Designing a minibinder against the endoribonuclease YbeY

Let us begin with a phenylalanine on the target, at the spot where a helix and both strands of our binder meet. The target is YbeY, an endoribonuclease from an Anaerolineae bacterium, and the binder has 82 residues.

Target sequence: MRETKGSEGIEARPPRINVQVAPRFQGAVDEEALRRAAAAALSHEGVEAVAELSVMVTDDETIRELNRHFRGVDAPTDVLAFGTGDEGAFVFAPEELPYLGDVVISYPRARSQAEEMGHSVEDELNLLVVHGVLHLLGYDDQEEAEARRMREKEEAILRLL

Starting binder: EEEEEEEEEARRELRRLIREIRRLLRIAVEDPEARESALRRIGEIASRYPVDGYIQYDPRTNRFFAFFRVNIRKTLRIIRRR

A model of the two together, with the target as the first chain:
Amino acid sequence: MRETKGSEGIEARPPRINVQVAPRFQGAVDEEALRRAAAAALSHEGVEAVAELSVMVTDDETIRELNRHFRGVDAPTDVLAFGTGDEGAFVFAPEELPYLGDVVISYPRARSQAEEMGHSVEDELNLLVVHGVLHLLGYDDQEEAEARRMREKEEAILRLL
Amino acid sequence: EEEEEEEEEARRELRRLIREIRRLLRIAVEDPEARESALRRIGEIASRYPVDGYIQYDPRTNRFFAFFRVNIRKTLRIIRRR
Repeated sequence: MRETKGSEGIEARPPRINVQVAPRFQGAVDEEALRRAAAAALSHEGVEAVAELSVMVTDDETIRELNRHFRGVDAPTDVLAFGTGDEGAFVFAPEELPYLGDVVISYPRARSQAEEMGHSVEDELNLLVVHGVLHLLGYDDQEEAEARRMREKEEAILRLL
Repeated sequence: EEEEEEEEEARRELRRLIREIRRLLRIAVEDPEARESALRRIGEIASRYPVDGYIQYDPRTNRFFAFFRVNIRKTLRIIRRR
């Protein structure tokens, strides 16, 4: 079946997903699961061109410092997405690999949320990765209608994991 | 022709900026000894180039989400003026 062999093209040009976990959390985090969650979000959203992004797992203080630098606010944050939004294509030449951005997750908050919600930390990390990737792809959750659309996408993607 | 070359140079500089922020973020996460200096350097970049975004609390799930992005058009204007 020639169409099922289309995976050869997908395998030859998969998205480049970098995963970095702070040393103190490396034993607690399944890096391949994070890569799979990010890849699932990209695939679900029809991102066929080779693109690059990073998923990072770190502590609360690192994320709070980023918030202070970008907004002057010291706020707790479960996941932070830093990208170029829908204007990113404007930056890269057609022959270059676009960098979508970074998804930065607080492991201590993910662990606390998983306990409070009654699911595994792996489930929580998957949710946060998917949420962050959707932001890198240009989704916005400031307004209720957009937030609902984004939630529907998240739920669909998470069911594939 | 000259305008195209100037615009391409500005885009190349912007790409370097984006990749530098990526590099600094990776250092801040992976290298405890370099974390503070990497974050400080990110702050310097953020003070010179406009970053848009928001931090939002979702009361339905008690989660905080932050989304930030480089303002591409404004940053290119800043780069081109130099």

That phenylalanine is the target's F82. The binder's second strand pairs with the target backbone from D78 to G83, with helices packed alongside. Every structure and binding effect here comes from prediction, and none from measurement. Each trial edits the best binder so far, which we call the template.

Trial 1. With R11L and R63F, predicted affinity falls sharply. In the template, R63 of the second strand packs against the target's D78, Q113 and L127 and forms a salt bridge with E124. Phenylalanine cannot make that bridge, and the binder adopts a different pose, with F63 against the target's V21, A22, P23 and M56. Position 11 gives up only a glancing contact, so R63F is the likelier cause.

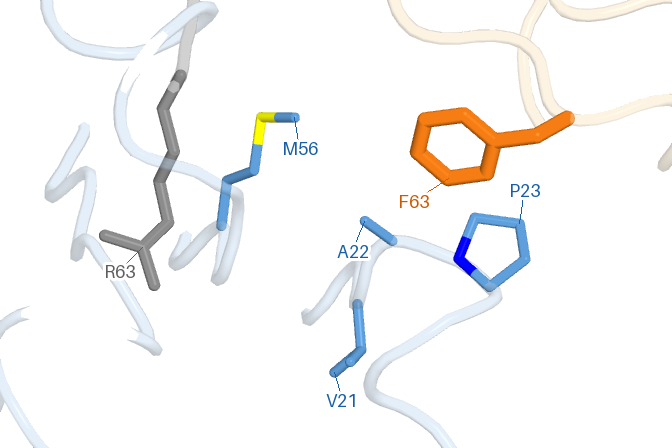
R63F near the target's V21, A22, P23 and M56, designs superposed, with the old side chain gray, the new one orange and target residues blue. Dashes in these pictures mark polar contacts in a single prediction; the text counts only contacts that most of the models share.

Trial 2. R22E, R60H and F68E bring a steep fall in predicted affinity, and no reliable pose remains. R22, in the first helix, pairs with the target's E52, which a glutamate should repel. F68, in the second strand, nestles among the target's F70, L80 and F82, a poor place for a charge. Either loss could outweigh any relief from removing the loop's R60 near the target's R151.

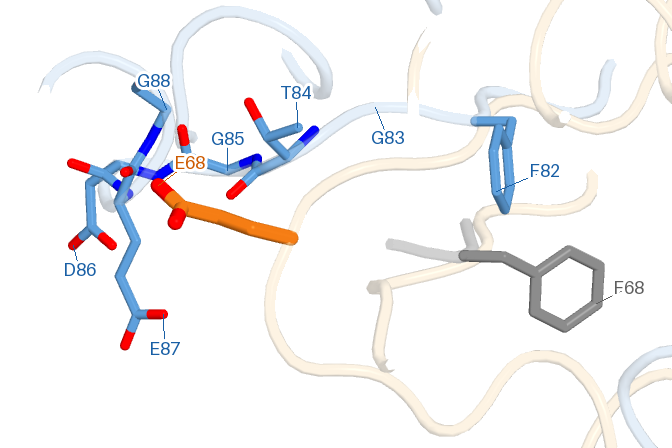
F68E, designs superposed, with target residues F82 through G88.

Trial 3. We try L39F, R63L and I72L, and predicted affinity falls a long way. The binder cannot be placed with confidence. Again the bridge from R63 to the target's E124 is impossible, but two helix contacts are also reshaped: L39 against the target's T62, E65 and L66, and I72 against its F90 and V91. We cannot separate these effects.

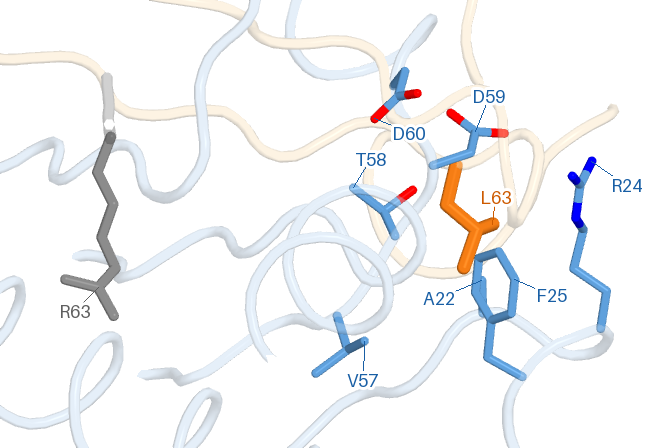
R63L, designs superposed, near the target's A22, F25, T58 and D59.

Trial 4. Under R11I, V29A and Y54A, predicted affinity falls heavily, leaving the pose uncertain. Y54, in the first strand, packs on the target's H135 and Q142 and hydrogen-bonds to D140 and D141. Alanine offers neither ring nor hydroxyl. Shrinking V29 probably also weakens the first helix's packing on the target's A22, M56 and T58.

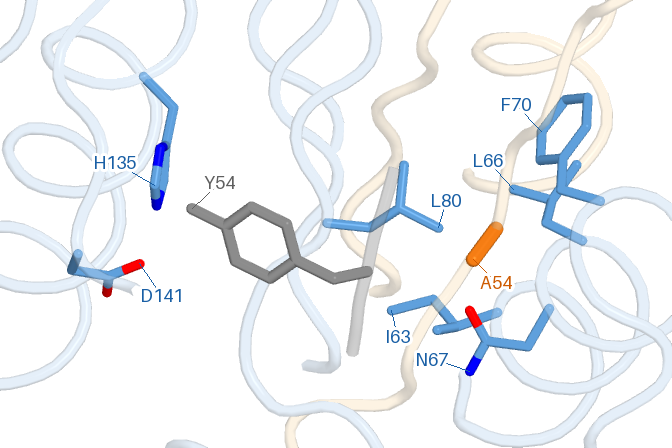
Y54A, designs superposed, near the target's N67, L80, H135 and D141.

Trial 5. Next come Q56R and F68Y, and predicted affinity rises. In the first strand, R56 keeps glutamine's hydrogen bond to the backbone of the target's D141 and adds packing and a salt bridge. Y68 preserves the old ring's contacts and gains a hydrogen bond to the target's N67. Each plausibly helps by adding a polar interaction to an existing fit. Both enter the template.

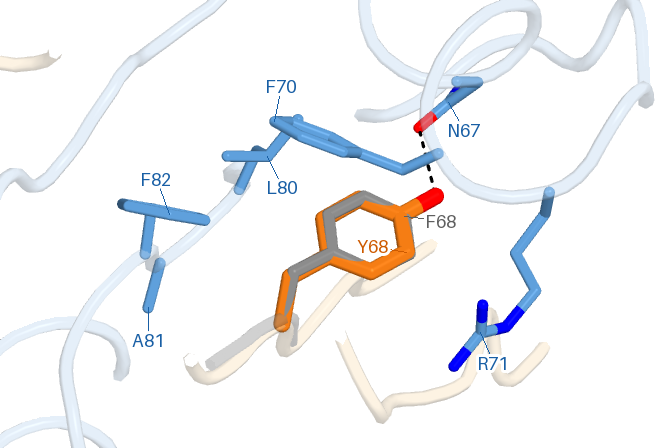
F68Y among the target's N67, F70, R71, L80 and F82.

Trial 6. For I18V, F67H and V70E, the fall in predicted affinity is large. The pose shifts. F67 had packed on the target's A81 and H135, and V70 on F82 while pairing with G83, but neither replacement holds a steady contact. The shorter V18 also leaves the target's T84. Polar side chains probably suit this stretch of the second strand poorly.

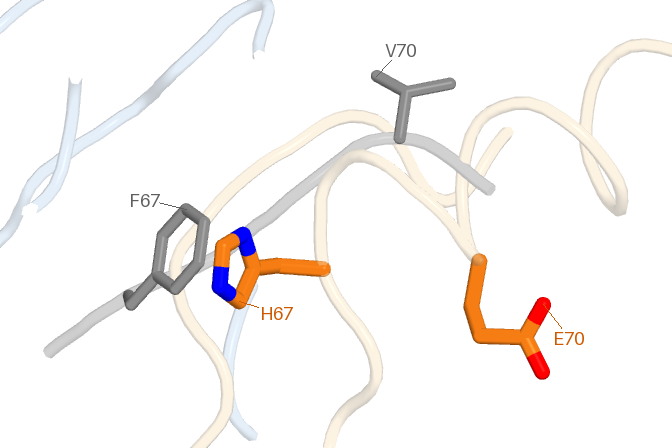
F67H and V70E, designs superposed, with no target residue near enough to draw.

Trial 7. The edits are R35T, Y54L and R63N, and predicted affinity falls far below the template's. No dependable pose emerges. R35, in the second helix, only grazes the target here, so suspicion rests on the other edits. Leucine cannot supply Y54's side-chain hydrogen bonding at the target's D140 and D141, and asparagine lacks the charge and reach to bridge to its E124.

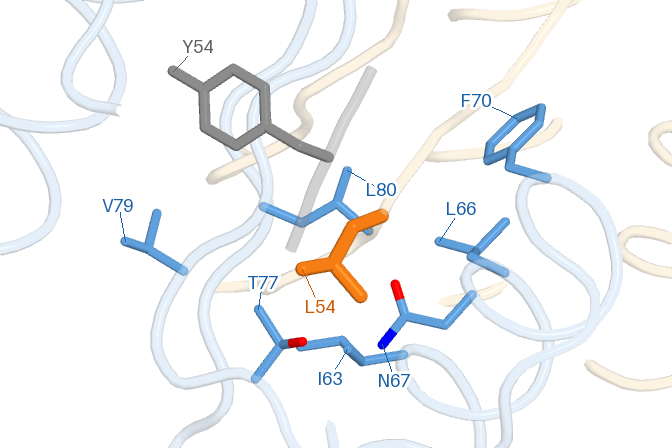
Y54L, designs superposed, near the target's L66, N67, F70 and L80.

Trial 8. I42Y, D52Y and R56Y make predicted affinity fall sharply, with no settled pose. I42, in the second helix, fits against the target's L66 and F70, where tyrosine may be too bulky. R56Y removes the charge facing the target's D141, while D52 had hardly any contact to lose. Crowding is plausible, but no edit is isolated.

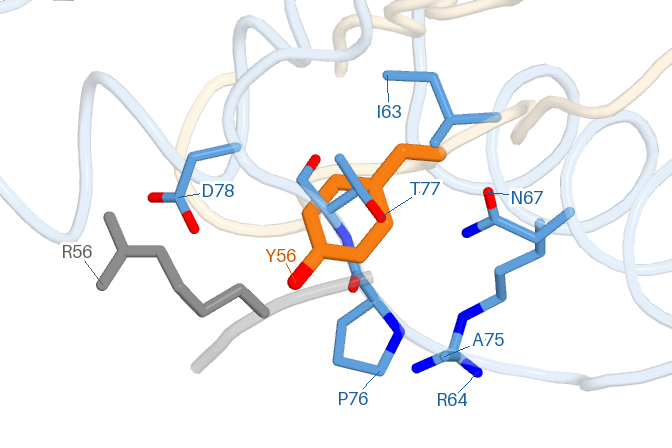
R56Y, designs superposed, near the target's N67, P76, T77 and D78.

Trial 9. With R22M, R35K and R63Y, predicted affinity again falls steeply, and the pose is unresolved. Lysine keeps the charge at position 35, but the other edits remove the salt bridges to the target's E52 and E124. Every replacement of R63 has accompanied a large fall, which suggests the arginine matters, although it never changes alone.

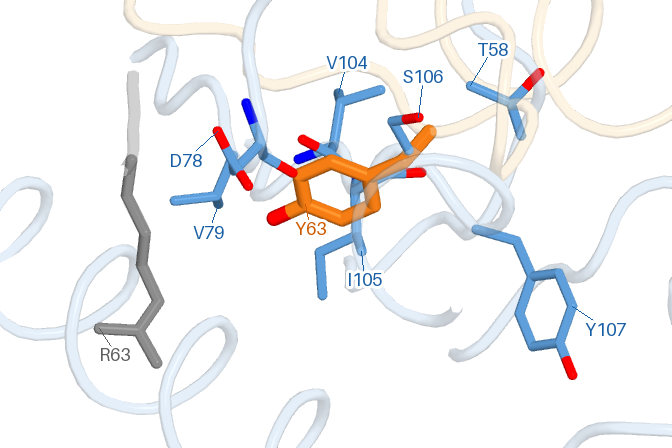
R63Y, designs superposed, near the target's D78, V79 and Y107.

Trial 10. V51I, F64T and V70L come together, and predicted affinity rises. I51 still packs on the target's F70 and F82. T64 keeps its backbone bonds to the target's D78 and its contact with T77, but releases P76 and R109. L70 still pairs with the target's G83, though it no longer packs on F82. The binder's P32 now touches the target's P23. These contacts do not readily explain the gain, although threonine generally suits strands. All these edits join the template.

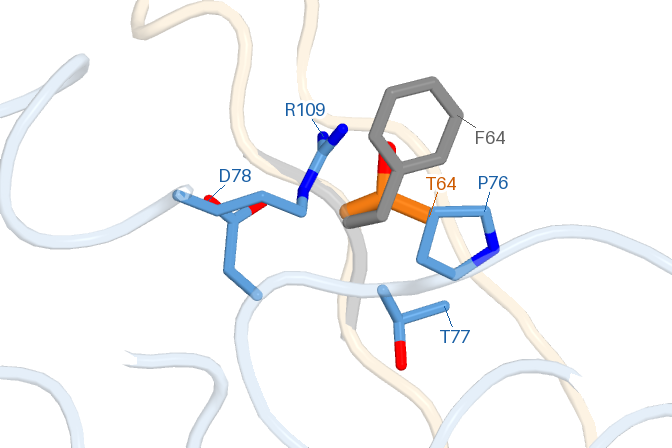
F64T beside the target's P76, T77, D78 and R109.

Trial 11. After N62G and F65Y, predicted affinity holds about level. Position 62, at the start of the second strand, merely brushes the target before and after. Y65 packs on the target's V79 and H131 as phenylalanine did, so the hydroxyl seems to add little. We keep the template.

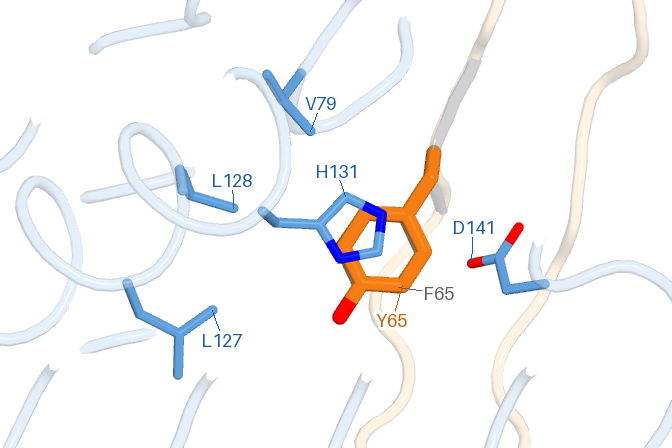
F65Y near the target's V79, L127, H131 and D141.

Trial 12. R35S and R56H leave predicted affinity essentially unchanged. Serine loses the hydrogen bond to the target's T62. Histidine still packs on the target's D141, without the salt bridge or hydrogen bond. A new bridge from the binder's R60 to the target's E144 may compensate, but R56's bridge looks dispensable here. Neither edit is retained.

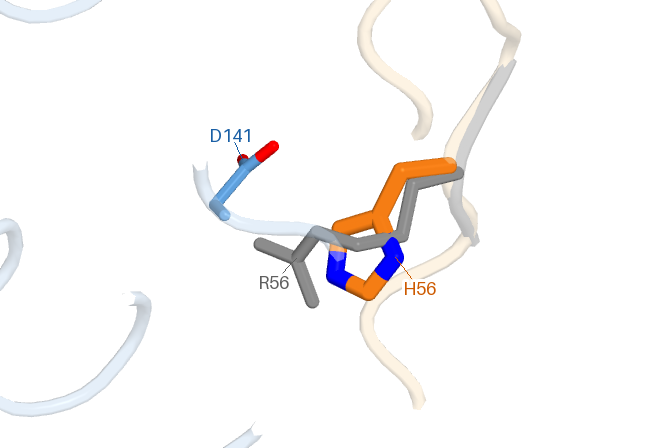
R56H beside the target's D141.

Trial 13. Now we make R15H, E30D and F65Y, and predicted affinity scarcely moves. In the first helix, R15 contacts the target's V91 and F92 and bridges to E96, whereas histidine keeps just a hydrogen bond to E96. D30 only skims the target's Q20, and Y65 packs as before. These helix contacts appear forgiving, and the template stands.

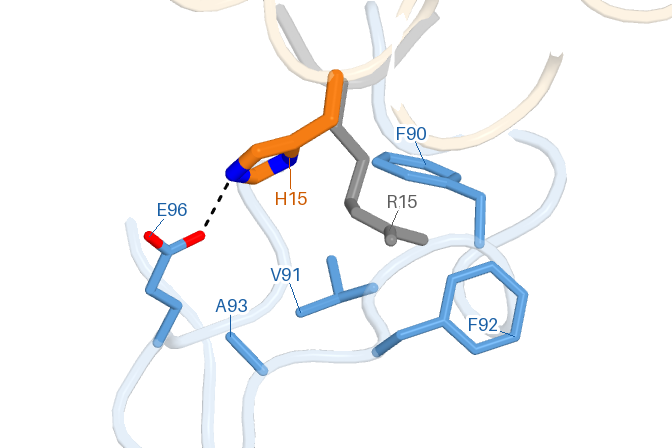
R15H near the target's V91, F92 and E96.

Trial 14. E30H and A66W produce a large fall in predicted affinity. Tryptophan keeps the strand pairing with the target's V79 and A81 and even adds contacts with N67, V73 and A75. Yet the binder's I55 loses the target's N67, and I42 loses L66, so the large ring may be displacing its neighbors. H30 loosens the contact with the target's Q20, but the preceding trial tolerated that, making A66W the stronger suspect.

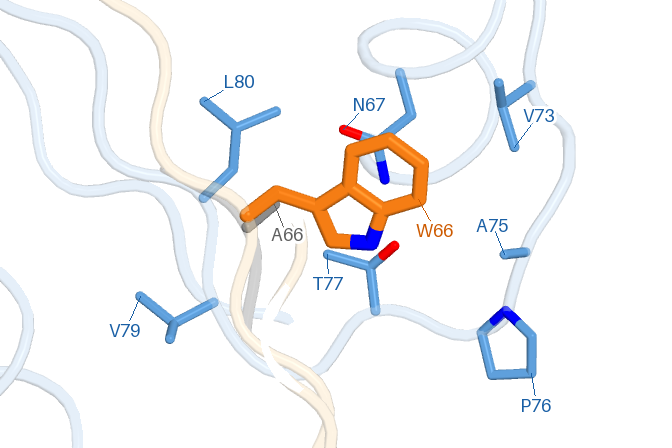
A66W among the target's N67, V73, A75, T77 and L80.

Trial 15. With L25Y and L70M, predicted affinity falls a great deal, and no convincing pose is found. L25, in the first helix, packs among the target's M56, L66 and D102, where tyrosine may not fit. L70's contact is a backbone pairing with the target's G83, which methionine could in principle keep. Crowding at position 25 is thus the likelier explanation.

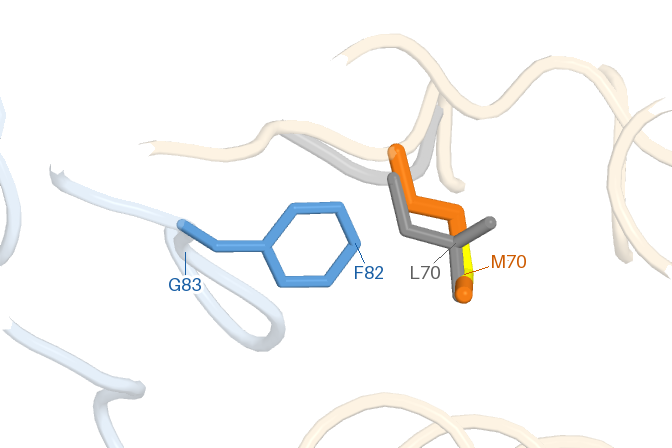
L70M, designs superposed, beside the target's F82 and G83.

Trial 16. R15E, I18K and G43Q keep predicted affinity roughly steady. E15 gives up the contacts with the target's V91, F92 and E96. Meanwhile K18 still packs on the target's T84 and gains a bond to its backbone, and Q43, in the second helix, hydrogen-bonds to the target's H69. Gains and losses may cancel, and the template is unchanged.

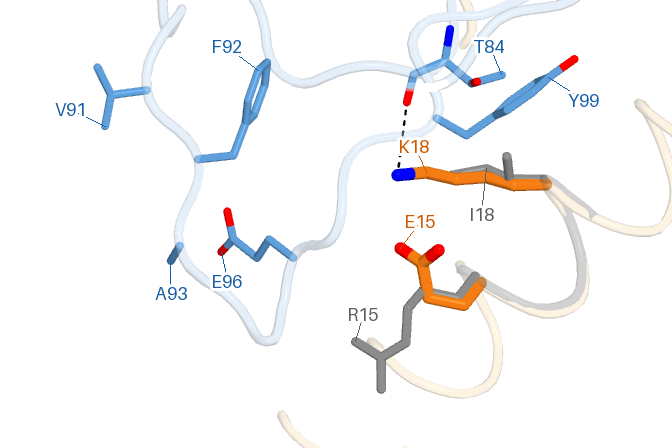
R15E and I18K near the target's T84, V91, F92 and E96.

The best design overall comes from trial 10 and carries V51I, Q56R, F64T, F68Y and V70L. Its predicted affinity exceeds the starting binder's, and its interface is modelled with confidence.

Final binder: EEEEEEEEEARRELRRLIREIRRLLRIAVEDPEARESALRRIGEIASRYPIDGYIRYDPRTNRTFAFYRLNIRKTLRIIRRR

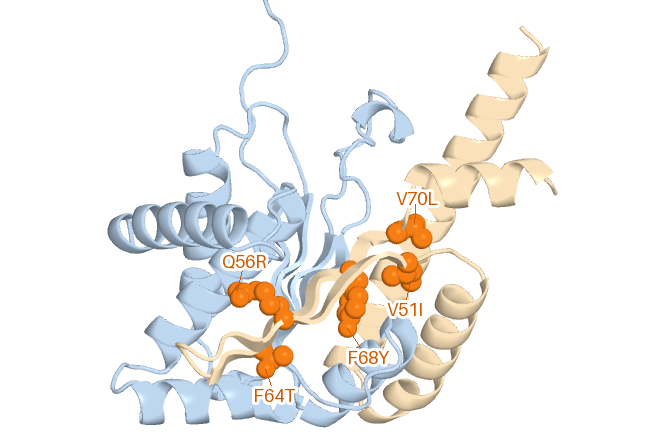
The final complex, with the target pale blue, the binder pale orange and side chains that differ from the start as orange spheres.

So what does this target want? The predictions favor a binder strand paired with the target's D78 through G83, bearing in mind that every trial combines edits. Along that strand they favor arginine at 63 for the target's E124, aromatics at 65 and 67 for its H131 and H135, and a small residue at 66. Position 68 favors a ring, with tyrosine able to reach the target's N67, and 70 favors valine or leucine.

Around this strand, the predictions favor tyrosine at 54 for the target's D140 and D141, arginine at 22 for its E52, and aliphatic side chains at 25, 42 and 51 for the surface formed by its M56, L66, F70 and F82. Position 56 accepts arginine or histidine, and 15, 30 and 35 allow some variation. The predictions disfavor acids at 68 and 70, bulky rings at 25, 42 and 66, and replacing the binder's R22, Y54 or R63.